# Redesigning a minibinder for YcgL domain-containing protein PMI1171

The target is the YcgL domain-containing protein PMI1171 from Proteus mirabilis.

Target sequence: MKMICAIYRSTKRDQTYLYIEKKDDFSRIPEELLQSFGEPQFAMLLDLAQRQRLANADIEKVKQALTDQGFYLQVPPPVESMLNAYLDELKNSEKTE

Starting binder: SPEEEEELLEMVERLLRAALAELEAAAGEIKSDEELFEWMQRQDSLEALRRKAAEELRRRAAQ

Computed backbone of the complex, before any changes:
Amino acid sequence: MKMICAIYRSTKRDQTYLYIEKKDDFSRIPEELLQSFGEPQFAMLLDLAQRQRLANADIEKVKQALTDQGFYLQVPPPVESMLNAYLDELKNSEKTE
Amino acid sequence: SPEEEEELLEMVERLLRAALAELEAAAGEIKSDEELFEWMQRQDSLEALRRKAAEELRRRAAQ
Repeated sequence: MKMICAIYRSTKRDQTYLYIEKKDDFSRIPEELLQSFGEPQFAMLLDLAQRQRLANADIEKVKQALTDQGFYLQVPPPVESMLNAYLDELKNSEKTE
Repeated sequence: SPEEEEELLEMVERLLRAALAELEAAAGEIKSDEELFEWMQRQDSLEALRRKAAEELRRRAAQ
């Protein structure tokens, strides 16, 4: 069993990705969202059926959104949260043993 | 203090540049579309952070 989605990177917004059901089919995406997203840059096809998790998204929410509305928009966390997490990683890696 | 904040930004920017270089060097180990997507997202994240740190450093230097 397969659940293939097409993933696009935003050319206008950093770290913003759009998952859709079928490559090149943006008919289910609200026009305001597409305008804000910018020109989509195709990244890949990905099979969600064989996965238990995604690195930066809740896979169950992605599957639900694709089923319910035909797309999922992944936005980045706040920059301050990302910076703090990176600093914490650095502090932990310096504490070796 | 402004001096402590500038030193932190310089350290962060330097470490992010090093992390980006390591990530680019690891690109040859990518074996699947999943790994490619994860690699791409991490590169985008580190570059966004590096850019913010560099912009803030330039802003402070222009004062």

All structures and changes in binding described here come from computation, not measurement.

## Variant 1

Q: If the binder carries Q to M at position 41, S to K at 45 and R to A at 51, is binding predicted to strengthen?

A: No, it is predicted to weaken. No reliable bound arrangement emerges. The mutations remove groups that hydrogen-bond to target N56 and Q74 and pair with target D14, though their effects cannot be separated.

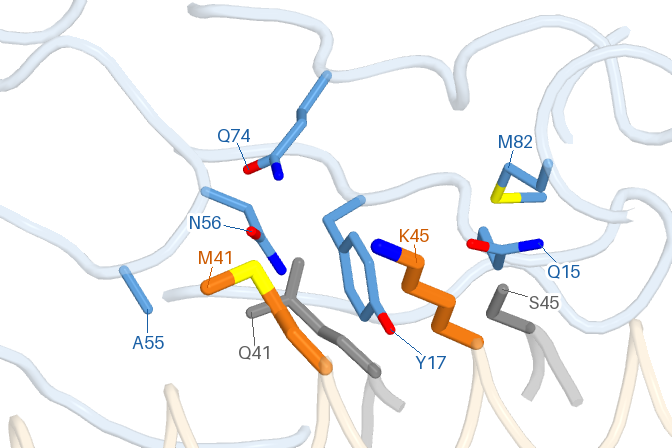
Q to M at 41 and S to K at 45 near target Q15, N56 and Q74, with old side chains gray, new ones orange and target residues blue. Each close-up shows one of several predicted models, with close polar atoms joined by dashes; a bond that most other predictions lack is treated as absent in the text.

## Variant 2

Q: With D to G at position 44, L to N at 46 and A to L at 48, does the modelled binder hold on as well?

A: No, it is expected to hold less well, and its placement is uncertain. Losing binder D44's salt bridge to target R9 and hydrogen bond to target Y17 may matter, and glycine can also destabilize a helix.

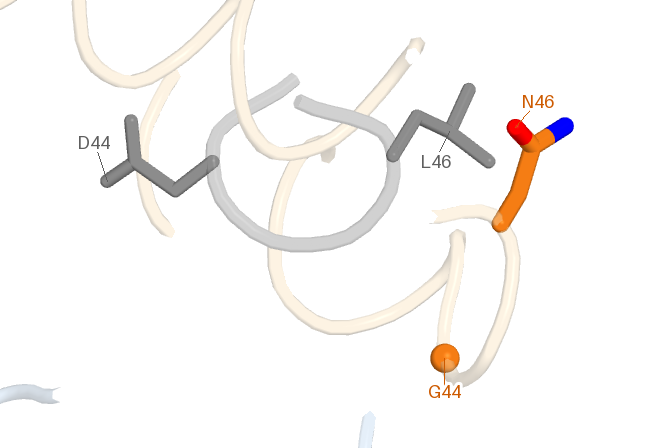
D to G at 44 and L to N at 46, with the old binder overlaid on the new pose and no target residue nearby.

## Variant 3

Q: Does Q to L at position 41 weaken or strengthen the predicted association?

A: It weakens the predicted association, leaving no dependable pose. Leucine cannot reproduce glutamine's hydrogen bonds to target N56 and Q74, suggesting that this site needs polar groups.

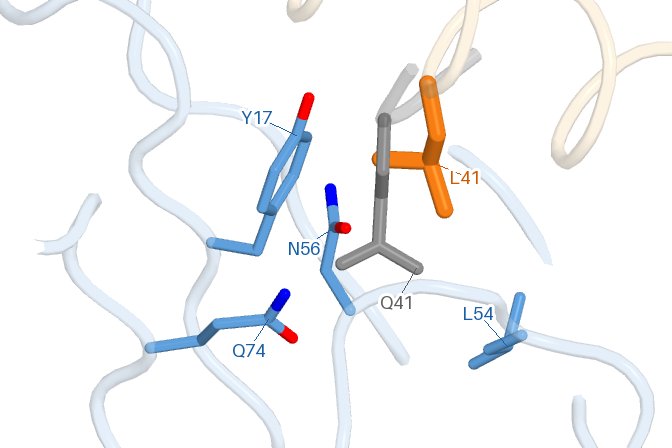
Q to L at 41 beside target Y17, N56 and Q74.

## Variant 4

Q: Do A to E at position 19 and K to H at 52 improve predicted binding?

A: Yes, predicted binding goes up, and both are kept. On the binder's first helix, E19 hydrogen-bonds to target Y86, which alanine only grazed. On the second, H52 preserves packing against target V79, while nearby residues gain contacts with target Q15 and Y86.

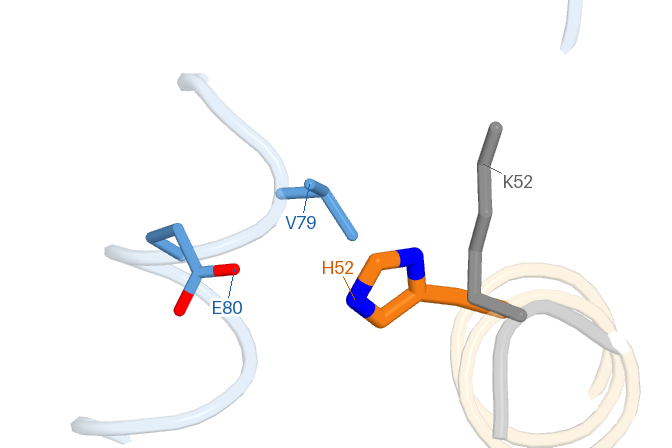
K to H at 52 beside target V79 and E80.

## Variant 5

Q: How do F to L at position 37 and H to E at 52 affect computed binding strength?

A: Computed strength stays about the same, so neither is kept. Binder L37 retains target I7 and M44 but loses Y17 and Y19. Binder E52 adds packing on target L83 but approaches the negatively charged target E80, and salt bridges to target R51 disappear. Gains and losses may cancel.

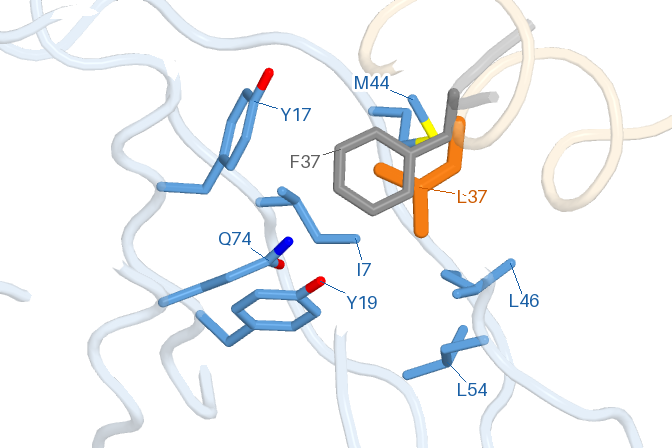
F to L at 37 among target I7, Y17, Y19 and M44.

## Variant 6

Q: If the binder carries L to E at position 49 and R to K at 51, is binding expected to strengthen?

A: No, it is expected to weaken greatly. Binder L49 lies against target M82, L83 and Y86, whereas glutamate keeps only M82, probably a poor match for this hydrophobic patch. Lysine loses the salt bridge to target D14, and the binder shifts.

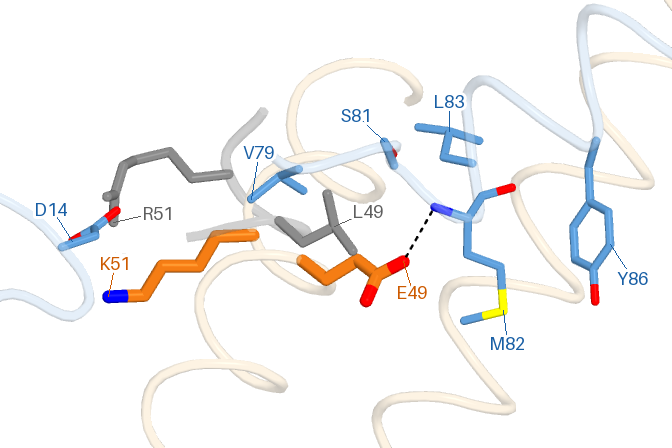
L to E at 49 and R to K at 51 near target D14, M82, L83 and Y86.

## Variant 7

Q: With F to L at position 37 and S to K at 45, does the modelled binder hold on as well?

A: Yes, it is predicted to hold even better, and both carry forward. Binder L37 again contacts target I7 and M44. Binder K45 trades serine's hydrogen bond for packing against target Q15 and M82, plausibly through its long carbon chain.

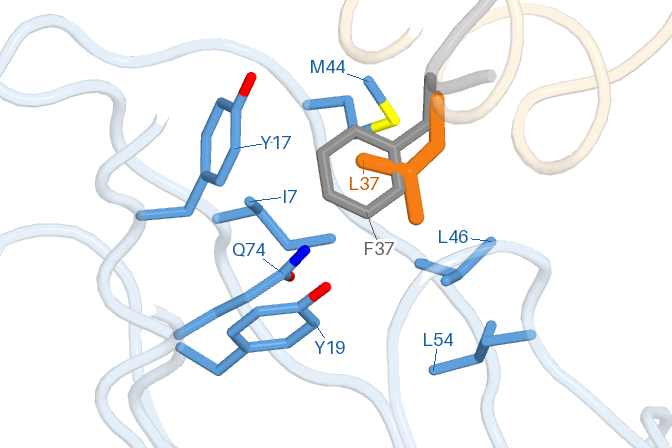
F to L at 37 near target I7, Y17, Y19 and M44.

## Variant 8

Q: Do E to S at position 34, L to G at 37 and Q to S at 41 weaken or strengthen the predicted association?

A: They sharply weaken it, and the model cannot place the binder reliably. The shorter residues probably sacrifice a salt bridge to target R51, packing on target I7 and M44, and glutamine's hydrogen bonds.

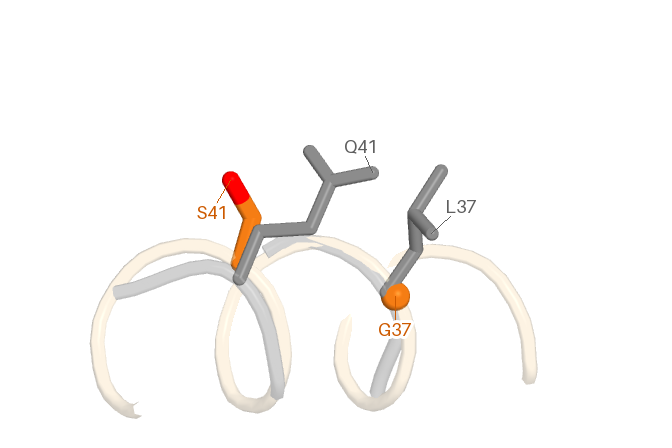
Q to S at 41 and L to G at 37, with the old binder overlaid on the new pose and no target residue nearby.

## Variant 9

Q: Do L to S at position 15, E to G at 34 and E to D at 38 improve predicted binding?

A: Yes, predicted binding rises, making this the best design so far. Binder S15 hydrogen-bonds to target Y86 while still touching L90. Glycine gives up the salt bridge to target R51, but binder D38 forms one instead, perhaps compensating.

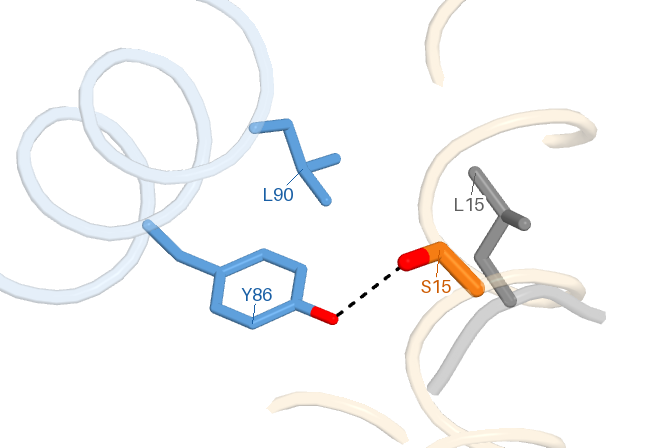
L to S at 15 beside target Y86 and L90.

## Variant 10

Q: What is the computed impact of S to L at position 15, L to F at 37 and D to E at 38?

A: Computed binding strength falls steeply. Binder F37 regains target Y17 and Y19, and E38 keeps the bridge to target R51. However, binder L15 loses the hydrogen bond to target Y86, and packing thins elsewhere, which may outweigh the aromatic contacts.

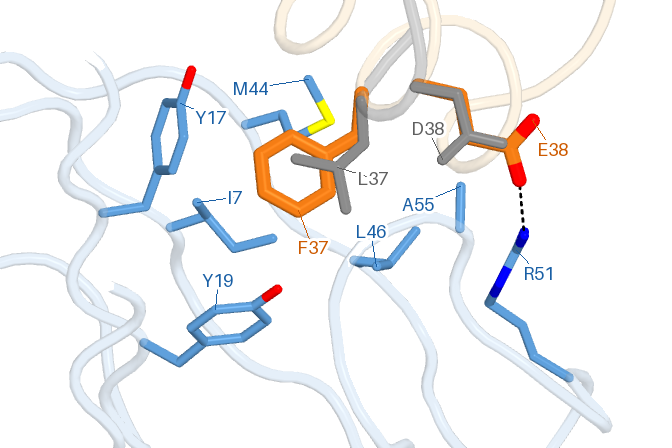
L to F at 37 and D to E at 38 near target Y17, Y19 and R51.

## Variant 11

Q: If the binder carries L to I at position 49, is binding predicted to strengthen?

A: No, it is predicted to weaken. Isoleucine keeps target M82 and L83 but misses Y86. Both side chains are hydrophobic, so branching closer to the backbone probably fits less well.

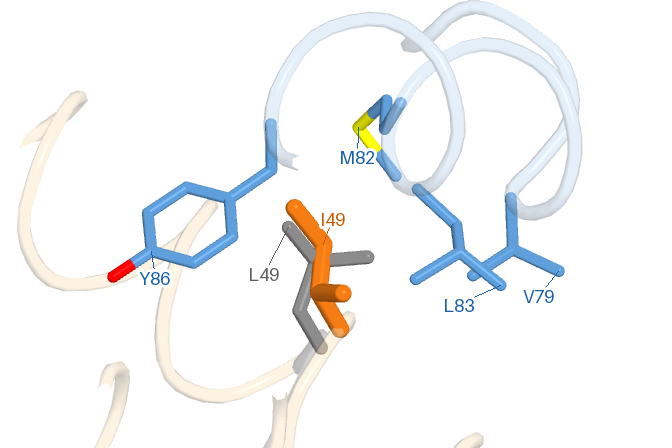
L to I at 49 against target M82, L83 and Y86.

## Variant 12

Q: With E to M at position 19 and A to T at 48, does the modelled binder hold on as well?

A: No, its predicted hold is much weaker. Threonine gains packing on target Q15, but methionine loses the hydrogen bond to target Y86. The first helix also sheds packing on target Y86 and L87, a likely contributor.

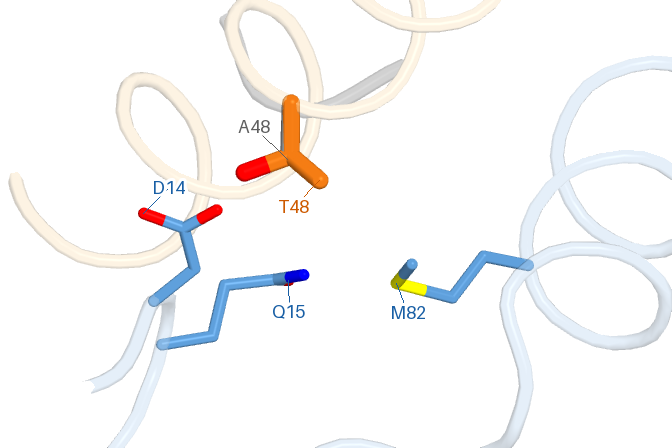
A to T at 48 near target D14, Q15 and M82.

## Variant 13

Q: Do D to F at position 33 and D to E at 44 weaken or strengthen the predicted association?

A: They greatly weaken the predicted association, with no trustworthy pose. Binder D33 hardly meets the target, whereas D44 engages target R9 and Y17. Glutamate may be too long for that geometry, although phenylalanine could also be responsible.

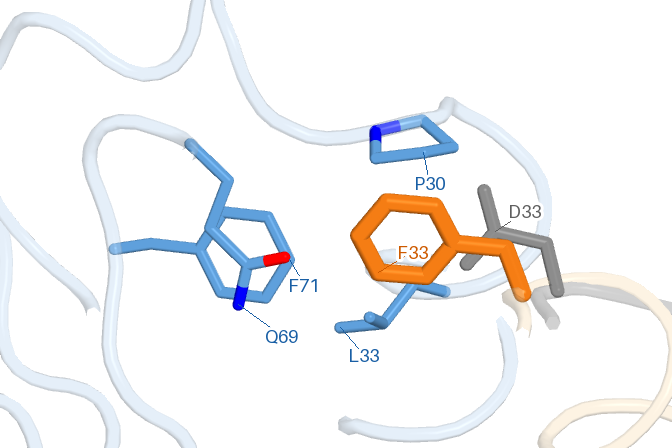
D to F at 33 near target P30, L33, Q69 and F71, with the old binder overlaid on the new pose.

## Variant 14

Q: Does M to R at position 11 improve predicted binding?

A: No, predicted binding stays about the same, and methionine remains. Arginine replaces glancing contacts with a salt bridge to target E94. Charge pairs at an interface's edge often add little because water competes for them.

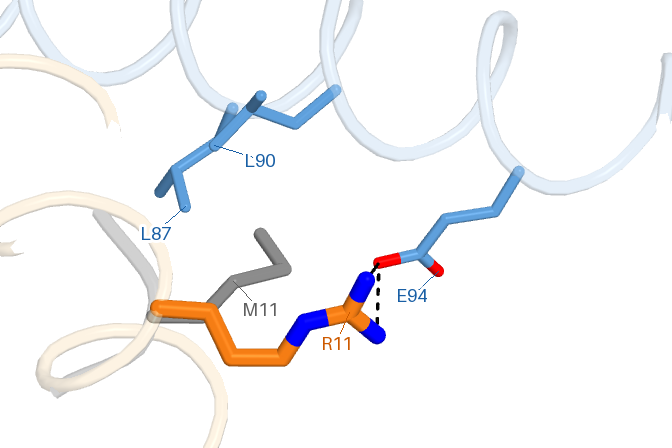
M to R at 11 near target L87, L90 and E94.

## Variant 15

Q: How do L to F at position 37 and D to L at 44 affect computed binding strength?

A: Computed strength drops sharply, and the binder's placement is unclear. Leucine cannot supply aspartate's polar bonds to target R9 and Y17, a plausible cause, though the bulkier phenylalanine may contribute.

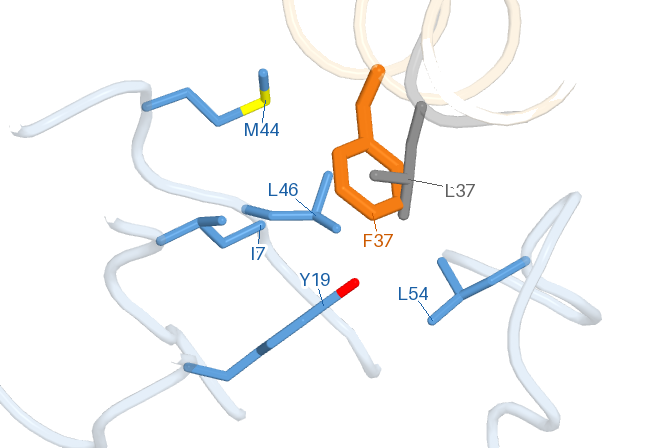
L to F at 37 among target I7, Y19 and M44.

## Variant 16

Q: If the binder carries M to W at position 40, is binding expected to strengthen?

A: No, it is expected to be far weaker. Tryptophan still meets target R9, Y17 and A43 but loses M44. Its rigid rings probably follow this surface less well than flexible methionine.

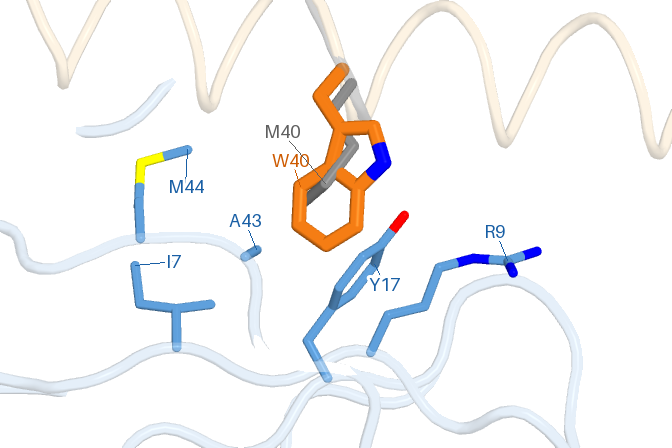
M to W at 40 beside target R9, Y17, A43 and M44.

## Variant 17

Q: With V to A at position 12, does the modelled binder hold on as well?

A: Yes, its predicted hold improves, and alanine is kept. It retains target Y86 and releases L87, which binder L9 now contacts. Binder H52 also gains target L83. The smaller side chain may let the helices settle better, despite a lost salt bridge to target E89.

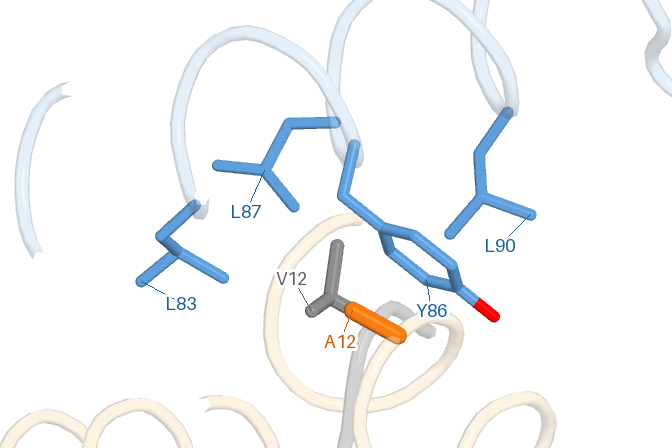
V to A at 12 near target Y86 and L87.

## Variant 18

Q: Do E to M at position 19 and D to P at 33 weaken or strengthen the predicted association?

A: They weaken the predicted association. Methionine rests against target Y86 without glutamate's hydrogen bond, while proline, like aspartate, only skims the target. The missing bond is a likely cause, though proline could also affect the backbone.

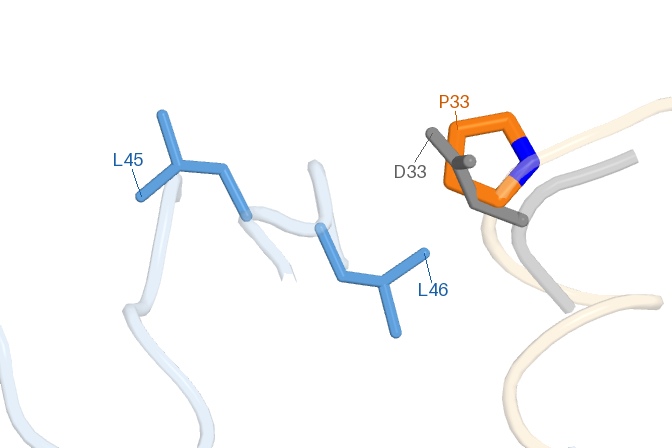
D to P at 33 near target L45 and L46.

## What the target wants

The best design overall is variant 17, which includes the mutations of variants 4, 7 and 9 and is predicted to bind far better than the start.

Final binder: SPEEEEELLEMAERSLRAELAELEAAAGEIKSDGELLDWMQRQDKLEALRRHAAEELRRRAAQ

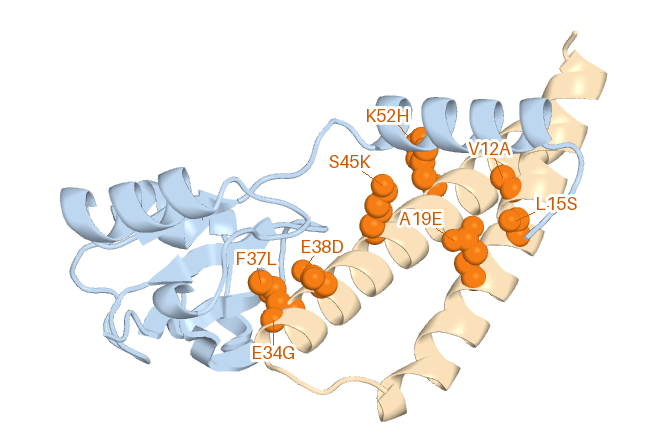
The final complex, with the target pale blue, the binder pale orange and side chains that differ from the start as orange spheres.

On the binder's second helix, the predictions favor two polar anchors: Q41 for target N56 and Q74, and D44 for target R9 and Y17. They also favor flexible M40 against the target's strands and L49 against target M82 and L83. Binder L37, K45 and H52 add packing, and binder R51 pairs with target D14, though none is tested alone.

On the first helix, the predictions favor a small residue at 12 and, judging from combined mutations, hydrogen-bonding partners for target Y86 at 15 and 19. They argue against replacing either polar anchor, putting a bulky ring at 40, or introducing charge or branching near the backbone at 49.